# Nanobody design against a bacterial DUF433 domain-containing protein

Target sequence: MARYLRAPKTSAQRLELGQYIVADPKICHGKPTFKGTRIMVWQILEELERGMLVDAIVQAWGGKVSRAAVAESMQLARLSLLDENGRLRHPEPTLAAA

Starting nanobody (VHH): QVQLVESGGGVVQAGGSLRLSCAASGSISSALRLAWYRQAPGNVRRLVAAIITLSRTINYEDSVRGRFTISRDNAENTVSLQMNSLKPEDTAIYYCNVTFFILALGSVRESWGQGTQVTVSS

The two are predicted to dock like this:
Amino acid sequence: MARYLRAPKTSAQRLELGQYIVADPKICHGKPTFKGTRIMVWQILEELERGMLVDAIVQAWGGKVSRAAVAESMQLARLSLLDENGRLRHPEPTLAAA
Amino acid sequence: QVQLVESGGGVVQAGGSLRLSCAASGSISSALRLAWYRQAPGNVRRLVAAIITLSRTINYEDSVRGRFTISRDNAENTVSLQMNSLKPEDTAIYYCNVTFFILALGSVRESWGQGTQVTVSS
């Protein structure tokens, strides 16, 4: 019996999101992190935005975030931003008048 | 905020089959995780099956492996659970659960359905 969930209507449990990425409510307030670390996906995306090469990112975190994990972070961002037709999922924040 | 509505529950004899469906009010193509949970009377809600989009893996609770199949249909915005060889111990309220990444917040959000009752009589 290795796996069970204590769920209210909104789950507060550890969620596996990929091979390398997890959302655990006990770690960084449930923001996506790399398994076994407190390193957030957001931090890696920010480093990529600043123009860091993937190998430099891997070295900067002591190998705790692999090249494949960096790739998964980019895939997570792309999946969340674009639909299957390549269009933005949320066209404009100002149109969120709803 | 995607709303989820489960259907397909009911009463069935042991050994029978049911197919649960979860209709989403919007696109599930970006969902990071799609899952079915169940809660039997007097027990905690437990994971039954989950699809993990990024790793393309499917996890099943041991007691349902080989009998239940979770699937997604992005075009119809549905998540389904095919349940075969049903047993009385499968009796529970079944809940659909979907997890999204909220880009603006850098966080995840789960949506839950209201549940559908499955009763397996012996």

The site on this DUF433 protein includes a loop running through L15, E16 and L17, another bearing K31 and P32, helical surfaces at V41 to E49 and E72 to L81, and the loop residue R89. The nanobody meets it with all three binding loops, CDR1, CDR2 and CDR3. Numbering is sequential along each chain and follows no antibody scheme.

Every structure and binding outcome here comes from computation, and nothing was measured. Each trial changes the incumbent, the best nanobody so far.

## CDR1 and its surroundings

Q: Trial 1 is S30->G + E110->Q. The binder's S30 rests against target L79 and R89, and its E110, in CDR3, against target L15. What comes of removing a small side chain and a charge?

A: The pair is predicted to stabilize the complex, and this design becomes the incumbent. G30 only grazes L79 and R89, while Q110 keeps the L15 contact. Glycine may free the loop's backbone, or a neutral amide may suit a leucine neighbor better than an acid does, but neither change is tested alone.

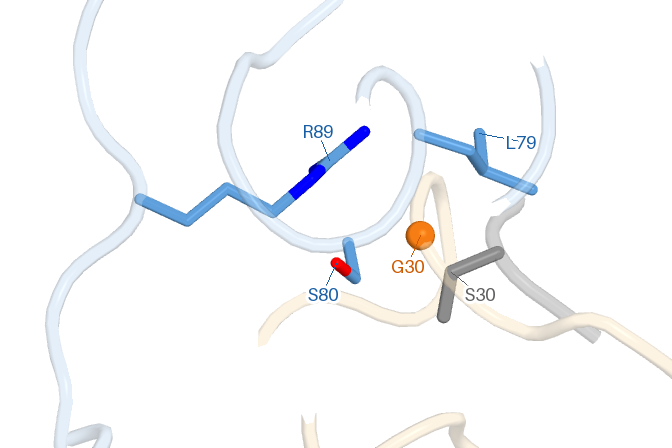
S30->G near target L79 and R89, with the old side chain in gray, the new residue in orange and the target's residues in blue. In every panel, a dashed line is a polar contact in that particular model; the discussion ignores those that don't recur across predictions.

Q: In trial 2, S27->P puts proline where the binder's serine just brushes target R89. Does it matter?

A: Predicted binding is about the same, so the incumbent stays. P27 makes no lasting contact with the target, which suggests that this position contributes little.

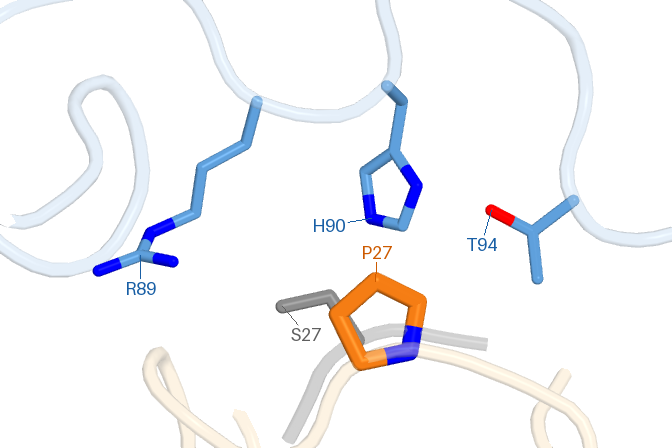
S27->P with target R89, H90 and T94.

Q: Trial 3 combines G30->V + L32->M + T99->F. Binder L32 lies against target L17 and L76, whereas G30 skims target L79 and R89, and T99 skims target L15 and L17. How do these hydrophobic replacements fare?

A: The variant underperforms by a wide margin in silico and is dropped. It cannot be placed reliably on the target, so there are no contacts to explain the loss.

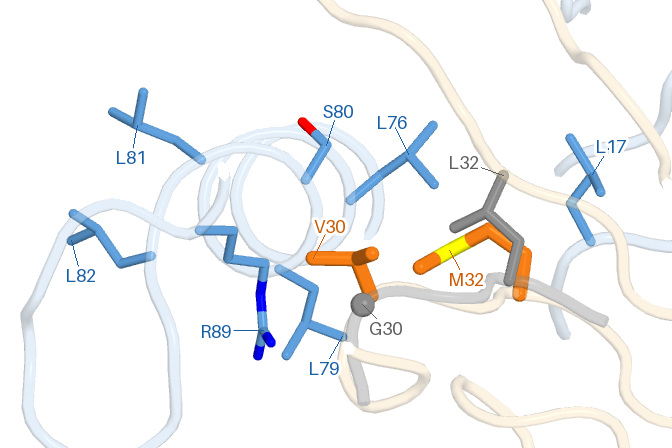
L32->M and G30->V among target L17, L76, L79 and R89.

Q: What about trial 4, G30->S + L32->A + F100->E? Binder G30 lightly touches target L79 and R89, L32 sits on target L17 and L76, and F100 has no steady partner.

A: It draws level with the incumbent in silico and is not kept. S30 contacts L79 and hydrogen-bonds to R89, and E100 forms a salt bridge with that arginine, but binder S29 loses its own bond to it. A32 hardly reaches the target's leucines. Elsewhere, binder Y37 bonds to target Q13 and binder F101 meets target A77. The gains may offset thinner hydrophobic packing.

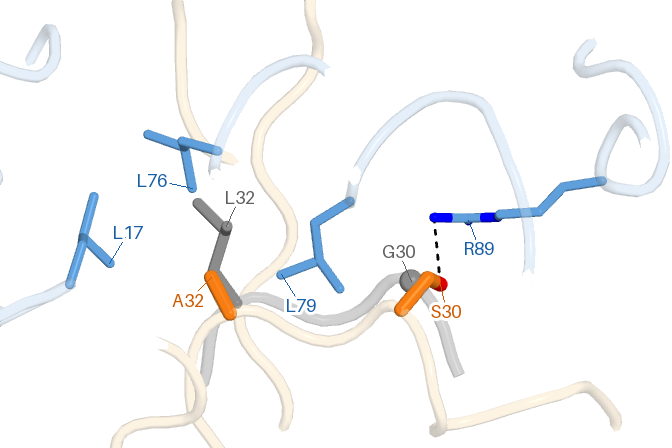
L32->A and G30->S beside target L17, L76, L79 and R89.

## CDR2 and CDR1 along the target's leucines

Q: Trial 5 makes G30->R + I52->L + S55->E. Binder G30 grazes target L79 and R89, while in CDR2, I52 lies on target E16 and L17, and S55 on target G18 and Q19. What do two charges and a shifted branch do?

A: The design is predicted to bind far worse, and no dependable binding arrangement emerges. Repulsion is conceivable, with the new arginine near target R89 and the new glutamate near target E16, but that is a guess.

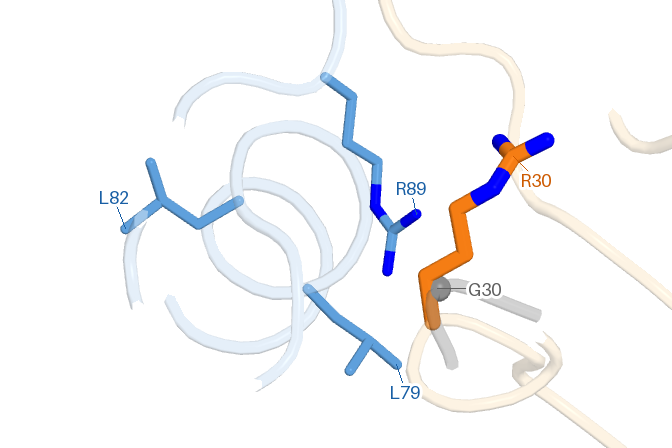
G30->R with target L79, L82 and R89.

Q: Binder L54 nestles against E72, Q75 and L76 on a target helix. What happens with L54->Y, the sole change in trial 6?

A: It is predicted to destabilize the complex severely. Y54 retains only Q75, and binder S55 loses target G18, although binder F101 gains target L45 and A77. A long, flat ring probably cannot follow the helix surface as leucine does.

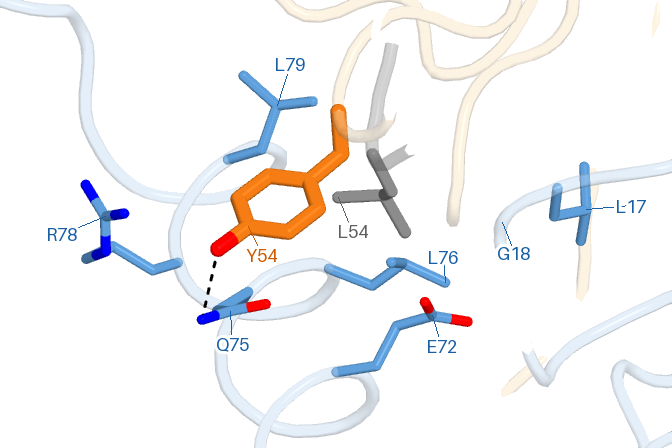
L54->Y next to target E72, Q75 and L76.

Q: Trial 7 is L32->W + R33->H + L105->D. Binder L32 contacts target L17 and L76, R33 leans on target L15, and the backbone of L105 hydrogen-bonds to target K31. How does the combination compare?

A: It falls far below the incumbent in silico, without a trustworthy model of the complex. Tryptophan might be too large for the space between the leucines, though any of the three changes could be responsible.

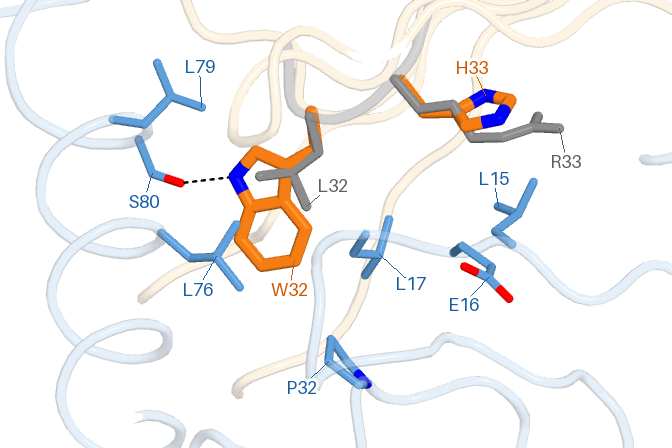
L32->W and R33->H near target L15, L17 and L76.

Q: Trial 8, G26->Q + G30->V + T99->I, enlarges three binder residues that make only glancing contact: G26 with target P93, G30 with L79 and R89, and T99 with L15 and L17. What follows?

A: Predicted binding is much worse. V30 now presses on L79 and R89, I99 presses on L15, and Q26 brushes target R89 and E92. However, binder S29 loses its hydrogen bond to R89, and binder T53 leaves L79. The added bulk may displace contacts worth more than those it creates.

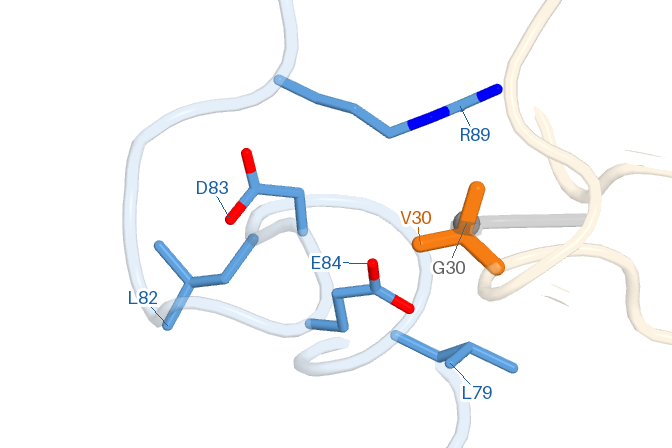
G30->V with target L79, L82 and R89.

## CDR3 and the facing surface

Q: Binder L103 touches A77 on a target helix. What does trial 9, L103->Y, do there?

A: Tyrosine outperforms leucine in silico and joins G30 and Q110 in the incumbent. Y103 keeps A77, adds target L45 and L81, and hydrogen-bonds to target E49. Binder F101 also gains L45, while binder V108 loses target A23. This single change earns the credit, probably because its ring spans hydrophobic residues on both helical stretches while its hydroxyl reaches the acid.

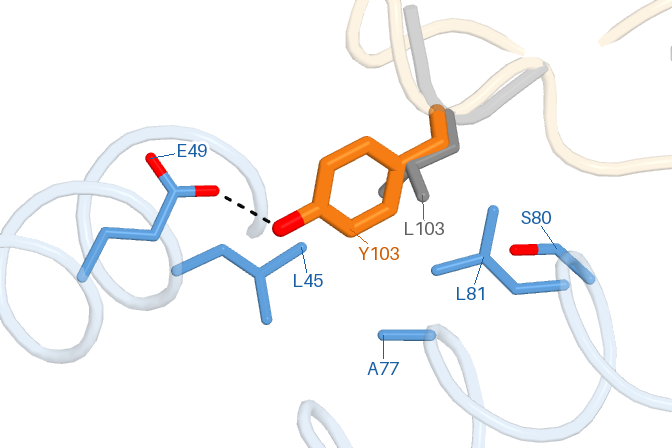
L103->Y among target L45, E49, A77 and L81.

Q: Trial 10 tests F100->K, at a binder position with no consistent target contact. Does a positive charge make a difference?

A: The prediction is essentially unchanged, and F100 stays. K100 forms a salt bridge with target E92, to which binder Q1 also gains a backbone hydrogen bond. Exposed charge pairs often do little more than repay the cost of shedding water, which may apply here and to E100 in trial 4.

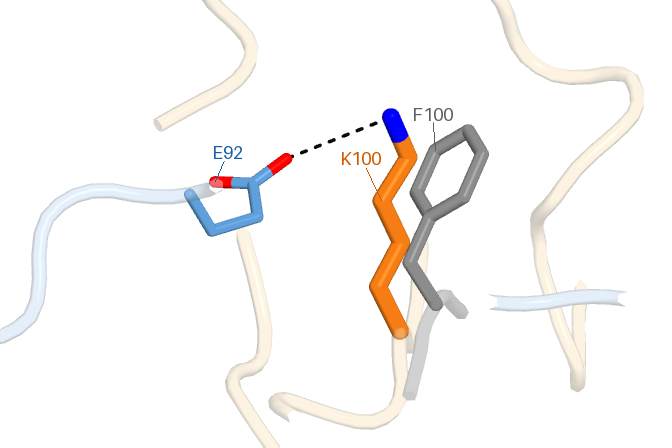
F100->K with target E92.

## The binder loops around target L15 and L79

Q: In trial 11, A31->T + T53->D, both binder positions face target L79: A31 grazes it and T53 sits firmly against it. What is the result?

A: The pair is predicted to destabilize the complex greatly. Both new residues merely skim L79, and binder R33 loses target L15. A plausible cause is the aspartate's charge beside a leucine that threonine's methyl group suits, though T31 may share the blame.

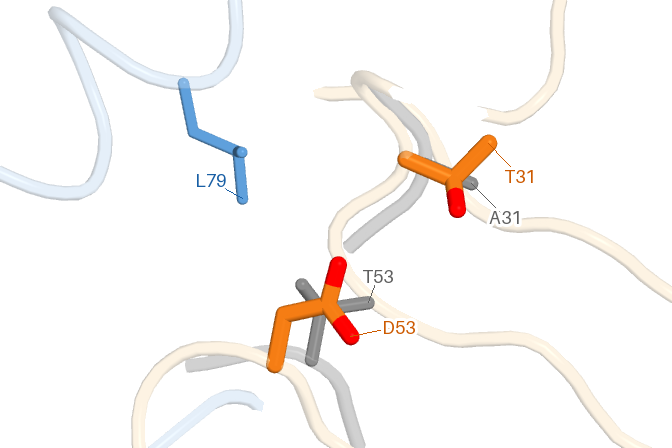
T53->D and A31->T beside target L79.

Q: Trial 12 brings L32->V + R33->Y + S55->T. In the incumbent, L32 touches target L17 and L76, R33 touches target L15 and L17, and S55 touches target G18 and Q19. How does this set fare?

A: It is predicted to bind better, and all three changes carry forward. V32 reaches target L79 as well as L17 and L76, Y33 lies on L15, and T55 keeps the serine's partners. Binder F101 trades its packing on target S80 for a backbone hydrogen bond, Y103 gains one to S80 too, and V108 regains target A23. The changes may together seat the nanobody more snugly, but their shares cannot be separated.

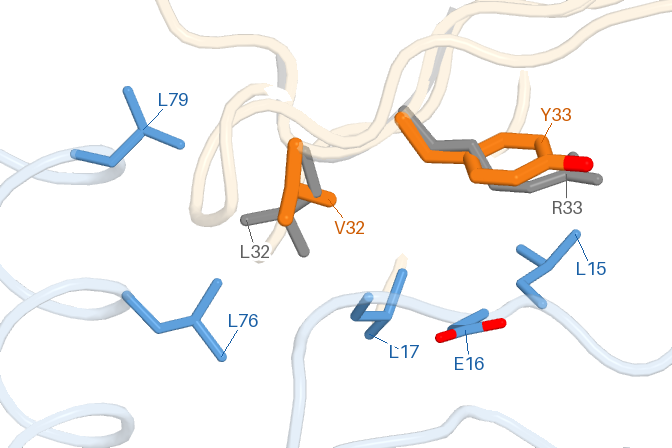
L32->V and R33->Y with target L15, L17, L76 and L79.

## Binder positions 33 and 101

Q: Trial 13 is Y33->W + F101->W. Binder Y33 covers target L15, and F101 sits among target P32, L45 and L76, with a backbone bond to S80. What do larger rings do?

A: They underperform heavily in silico. W33 adds target E16, and W101 adds packing with target V41, A77 and S80, yet both backbone bonds to S80 disappear and binder V32 loses target L79. The rings may wedge the loops out of place even while touching more of the target.

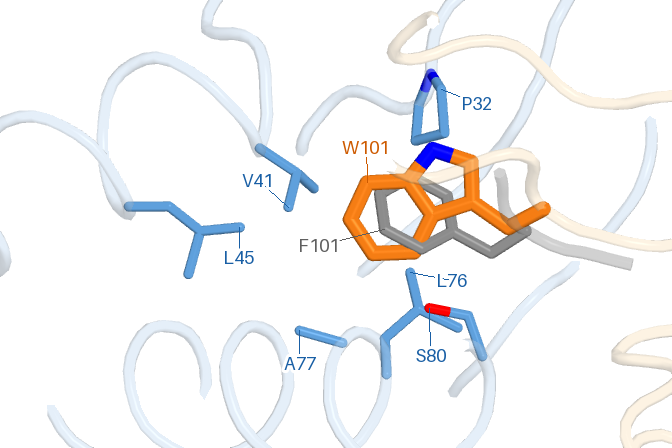
F101->W among target P32, V41, L45, L76 and S80.

Q: And trial 14, Y33->L + T55->L + F101->E? Binder Y33 starts on target L15, T55 on target G18 and Q19, and F101 on target P32, L45 and L76, with its backbone bond to S80.

A: Far worse binding is predicted, and the variant's placement is too uncertain to read contacts from. Burying glutamate in a hydrophobic hollow is a likely cost, although this trial does not isolate it.

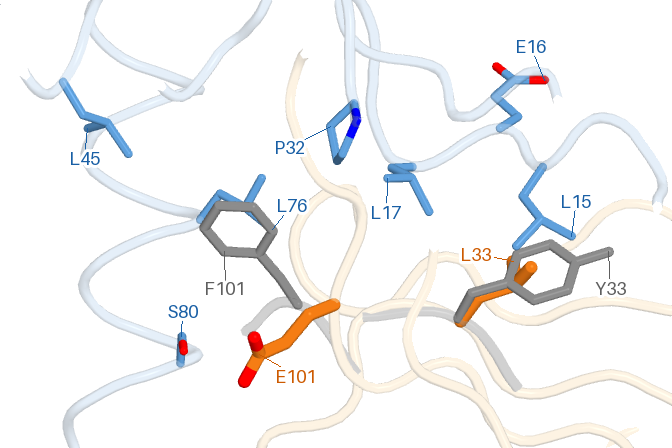
F101->E and Y33->L, laid onto the incumbent's pose, with target L15, P32, L45 and L76.

## Along the E72 to L81 helix and nearby loops

Q: Trial 15 pairs S29->W + L54->F. Binder S29 hydrogen-bonds to target R89, and L54 rests on target E72, Q75 and L76. How are aromatic side chains received?

A: The complex is predicted to be strongly destabilized. W29 exchanges the R89 bond for contact with target L79, D83 and E84. F54 keeps the leucine's partners and adds L79, but binder V32 loses target L17. The missing bond and a shift in CDR1 could both contribute.

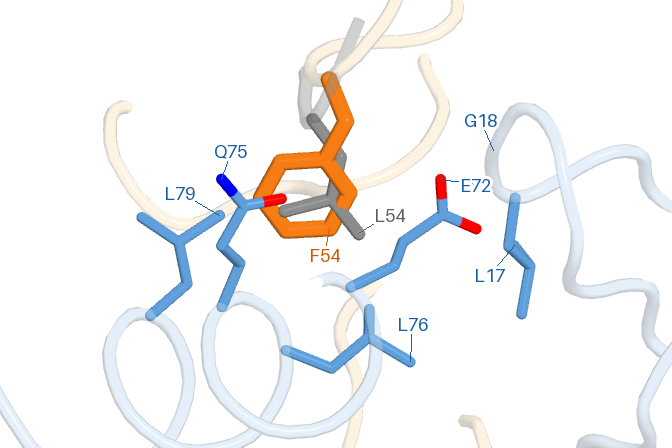
L54->F near target E72, Q75, L76 and L79.

Q: Trial 16 makes G30->S + Y33->F + Y103->L. Binder G30 skims target L79 and R89, Y33 lies on target L15, and Y103 spans target L45, A77 and L81 while bonding to E49 and S80. Where does this leave the design?

A: It greatly underperforms the incumbent in silico. S30 touches R89 and F33 keeps L15, but L103 holds only A77. Binder V32 also loses target L17, and F101 loses L45. Given trial 9, removing Y103 probably accounts for part of the drop.

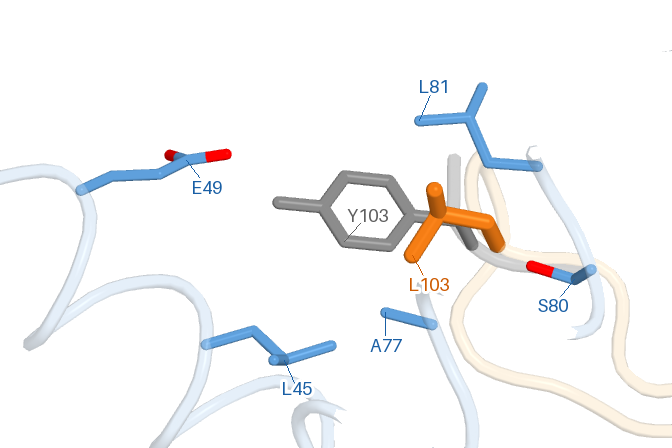
Y103->L with target L45, E49, A77, S80 and L81.

Q: What does trial 17, T99->F + I102->F, produce? Binder T99 now sits against target L15, and I102 just reaches target S80.

A: This variant is predicted to bind much worse. F99 stays on L15, while F102 finds no steady partner. Binder V32, V108 and Q110 lose target L17, A23 and L15, respectively. Crowding at position 99 would fit trials 3 and 8 as well, but that position is never changed alone.

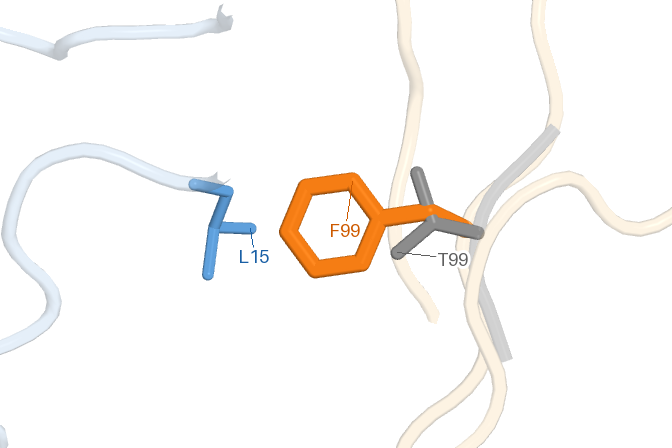
T99->F beside target L15.

Q: Trial 18 is S27->V + G30->F + I52->F. Binder S27 brushes target R89, G30 brushes target L79 and R89, and I52 lies on target E16 and L17. What is the effect of more hydrophobic surface?

A: A large destabilization is predicted. F30 reaches target L81, L82, D83 and R89, but V27 has no lasting contact and F52 keeps only E16. Binder S29 loses its bond to R89, and both CDR3 backbone bonds to target S80 vanish. The rings seem to be accommodated at the expense of those hydrogen bonds.

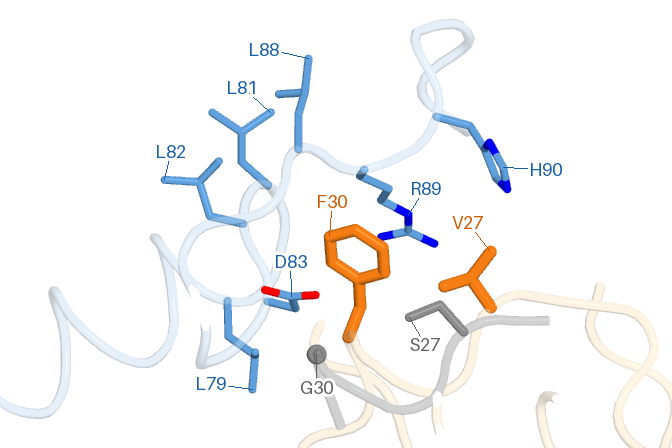
G30->F and S27->V with target L79, L81, L82, D83 and R89.

Q: Trial 19 tries L54->F by itself, replacing the binder leucine that contacts target E72, Q75 and L76. How does it do alone?

A: It underperforms severely in silico. F54 keeps E72 and L76 but exchanges Q75 for target L17 and G18. Binder V32 loses L17, T55 loses target Q19, and F101 loses its backbone bond to target S80. Together with trial 6, this suggests that the ring itself fits poorly, with or without a hydroxyl.

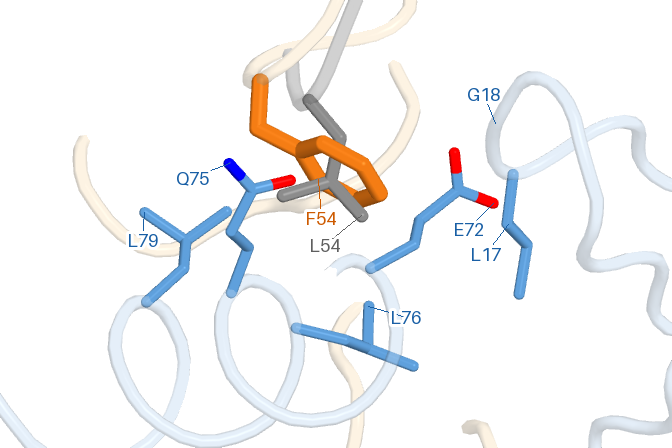
L54->F among target L17, G18, E72, Q75 and L76.

## The whole interface

The best design is the one from trial 12, which carries S30->G + L32->V + R33->Y + S55->T + L103->Y + E110->Q. It is predicted to bind far better than the starting nanobody, and its interface is modelled with confidence.

Final sequence: QVQLVESGGGVVQAGGSLRLSCAASGSISGAVYLAWYRQAPGNVRRLVAAIITLTRTINYEDSVRGRFTISRDNAENTVSLQMNSLKPEDTAIYYCNVTFFIYALGSVRQSWGQGTQVTVSS

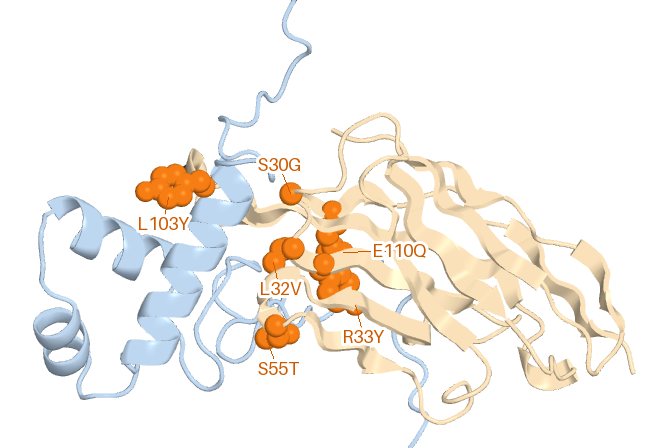
The final complex, with the target in pale blue, the binder in pale orange and the side chains that differ from the start as orange spheres.

The predictions favor a binder that covers the target's hydrophobic helical surface with two CDR3 rings: phenylalanine at 101, against target P32, L45 and L76, and tyrosine at 103, whose hydroxyl can reach target E49. Backbone hydrogen bonds from these positions to target S80, and from binder L105 to target K31, accompany the fit.

Around them, the predictions favor moderately sized side chains: leucine at binder 54 against the helix, valine at 32 among target L17, L76 and L79, isoleucine at 52, and threonines at 53 and 55. Binder Y33, T99 and Q110 give target L15 uncharged neighbors, and a small residue at 30 sits beside S29, which bonds to target R89. Proline at binder 27 and a salt bridge from 100 bring no evident gain.

The clearest thing to avoid is an aromatic ring at binder 54. With less certainty, since the changes come in groups, the predictions also disfavor bulk at 29, 30 and 99, tryptophan at 32 or 101, and acids at 53 or 101. On this target, extra contacts tend not to help when they cost existing hydrogen bonds or the packing on L17 and L79.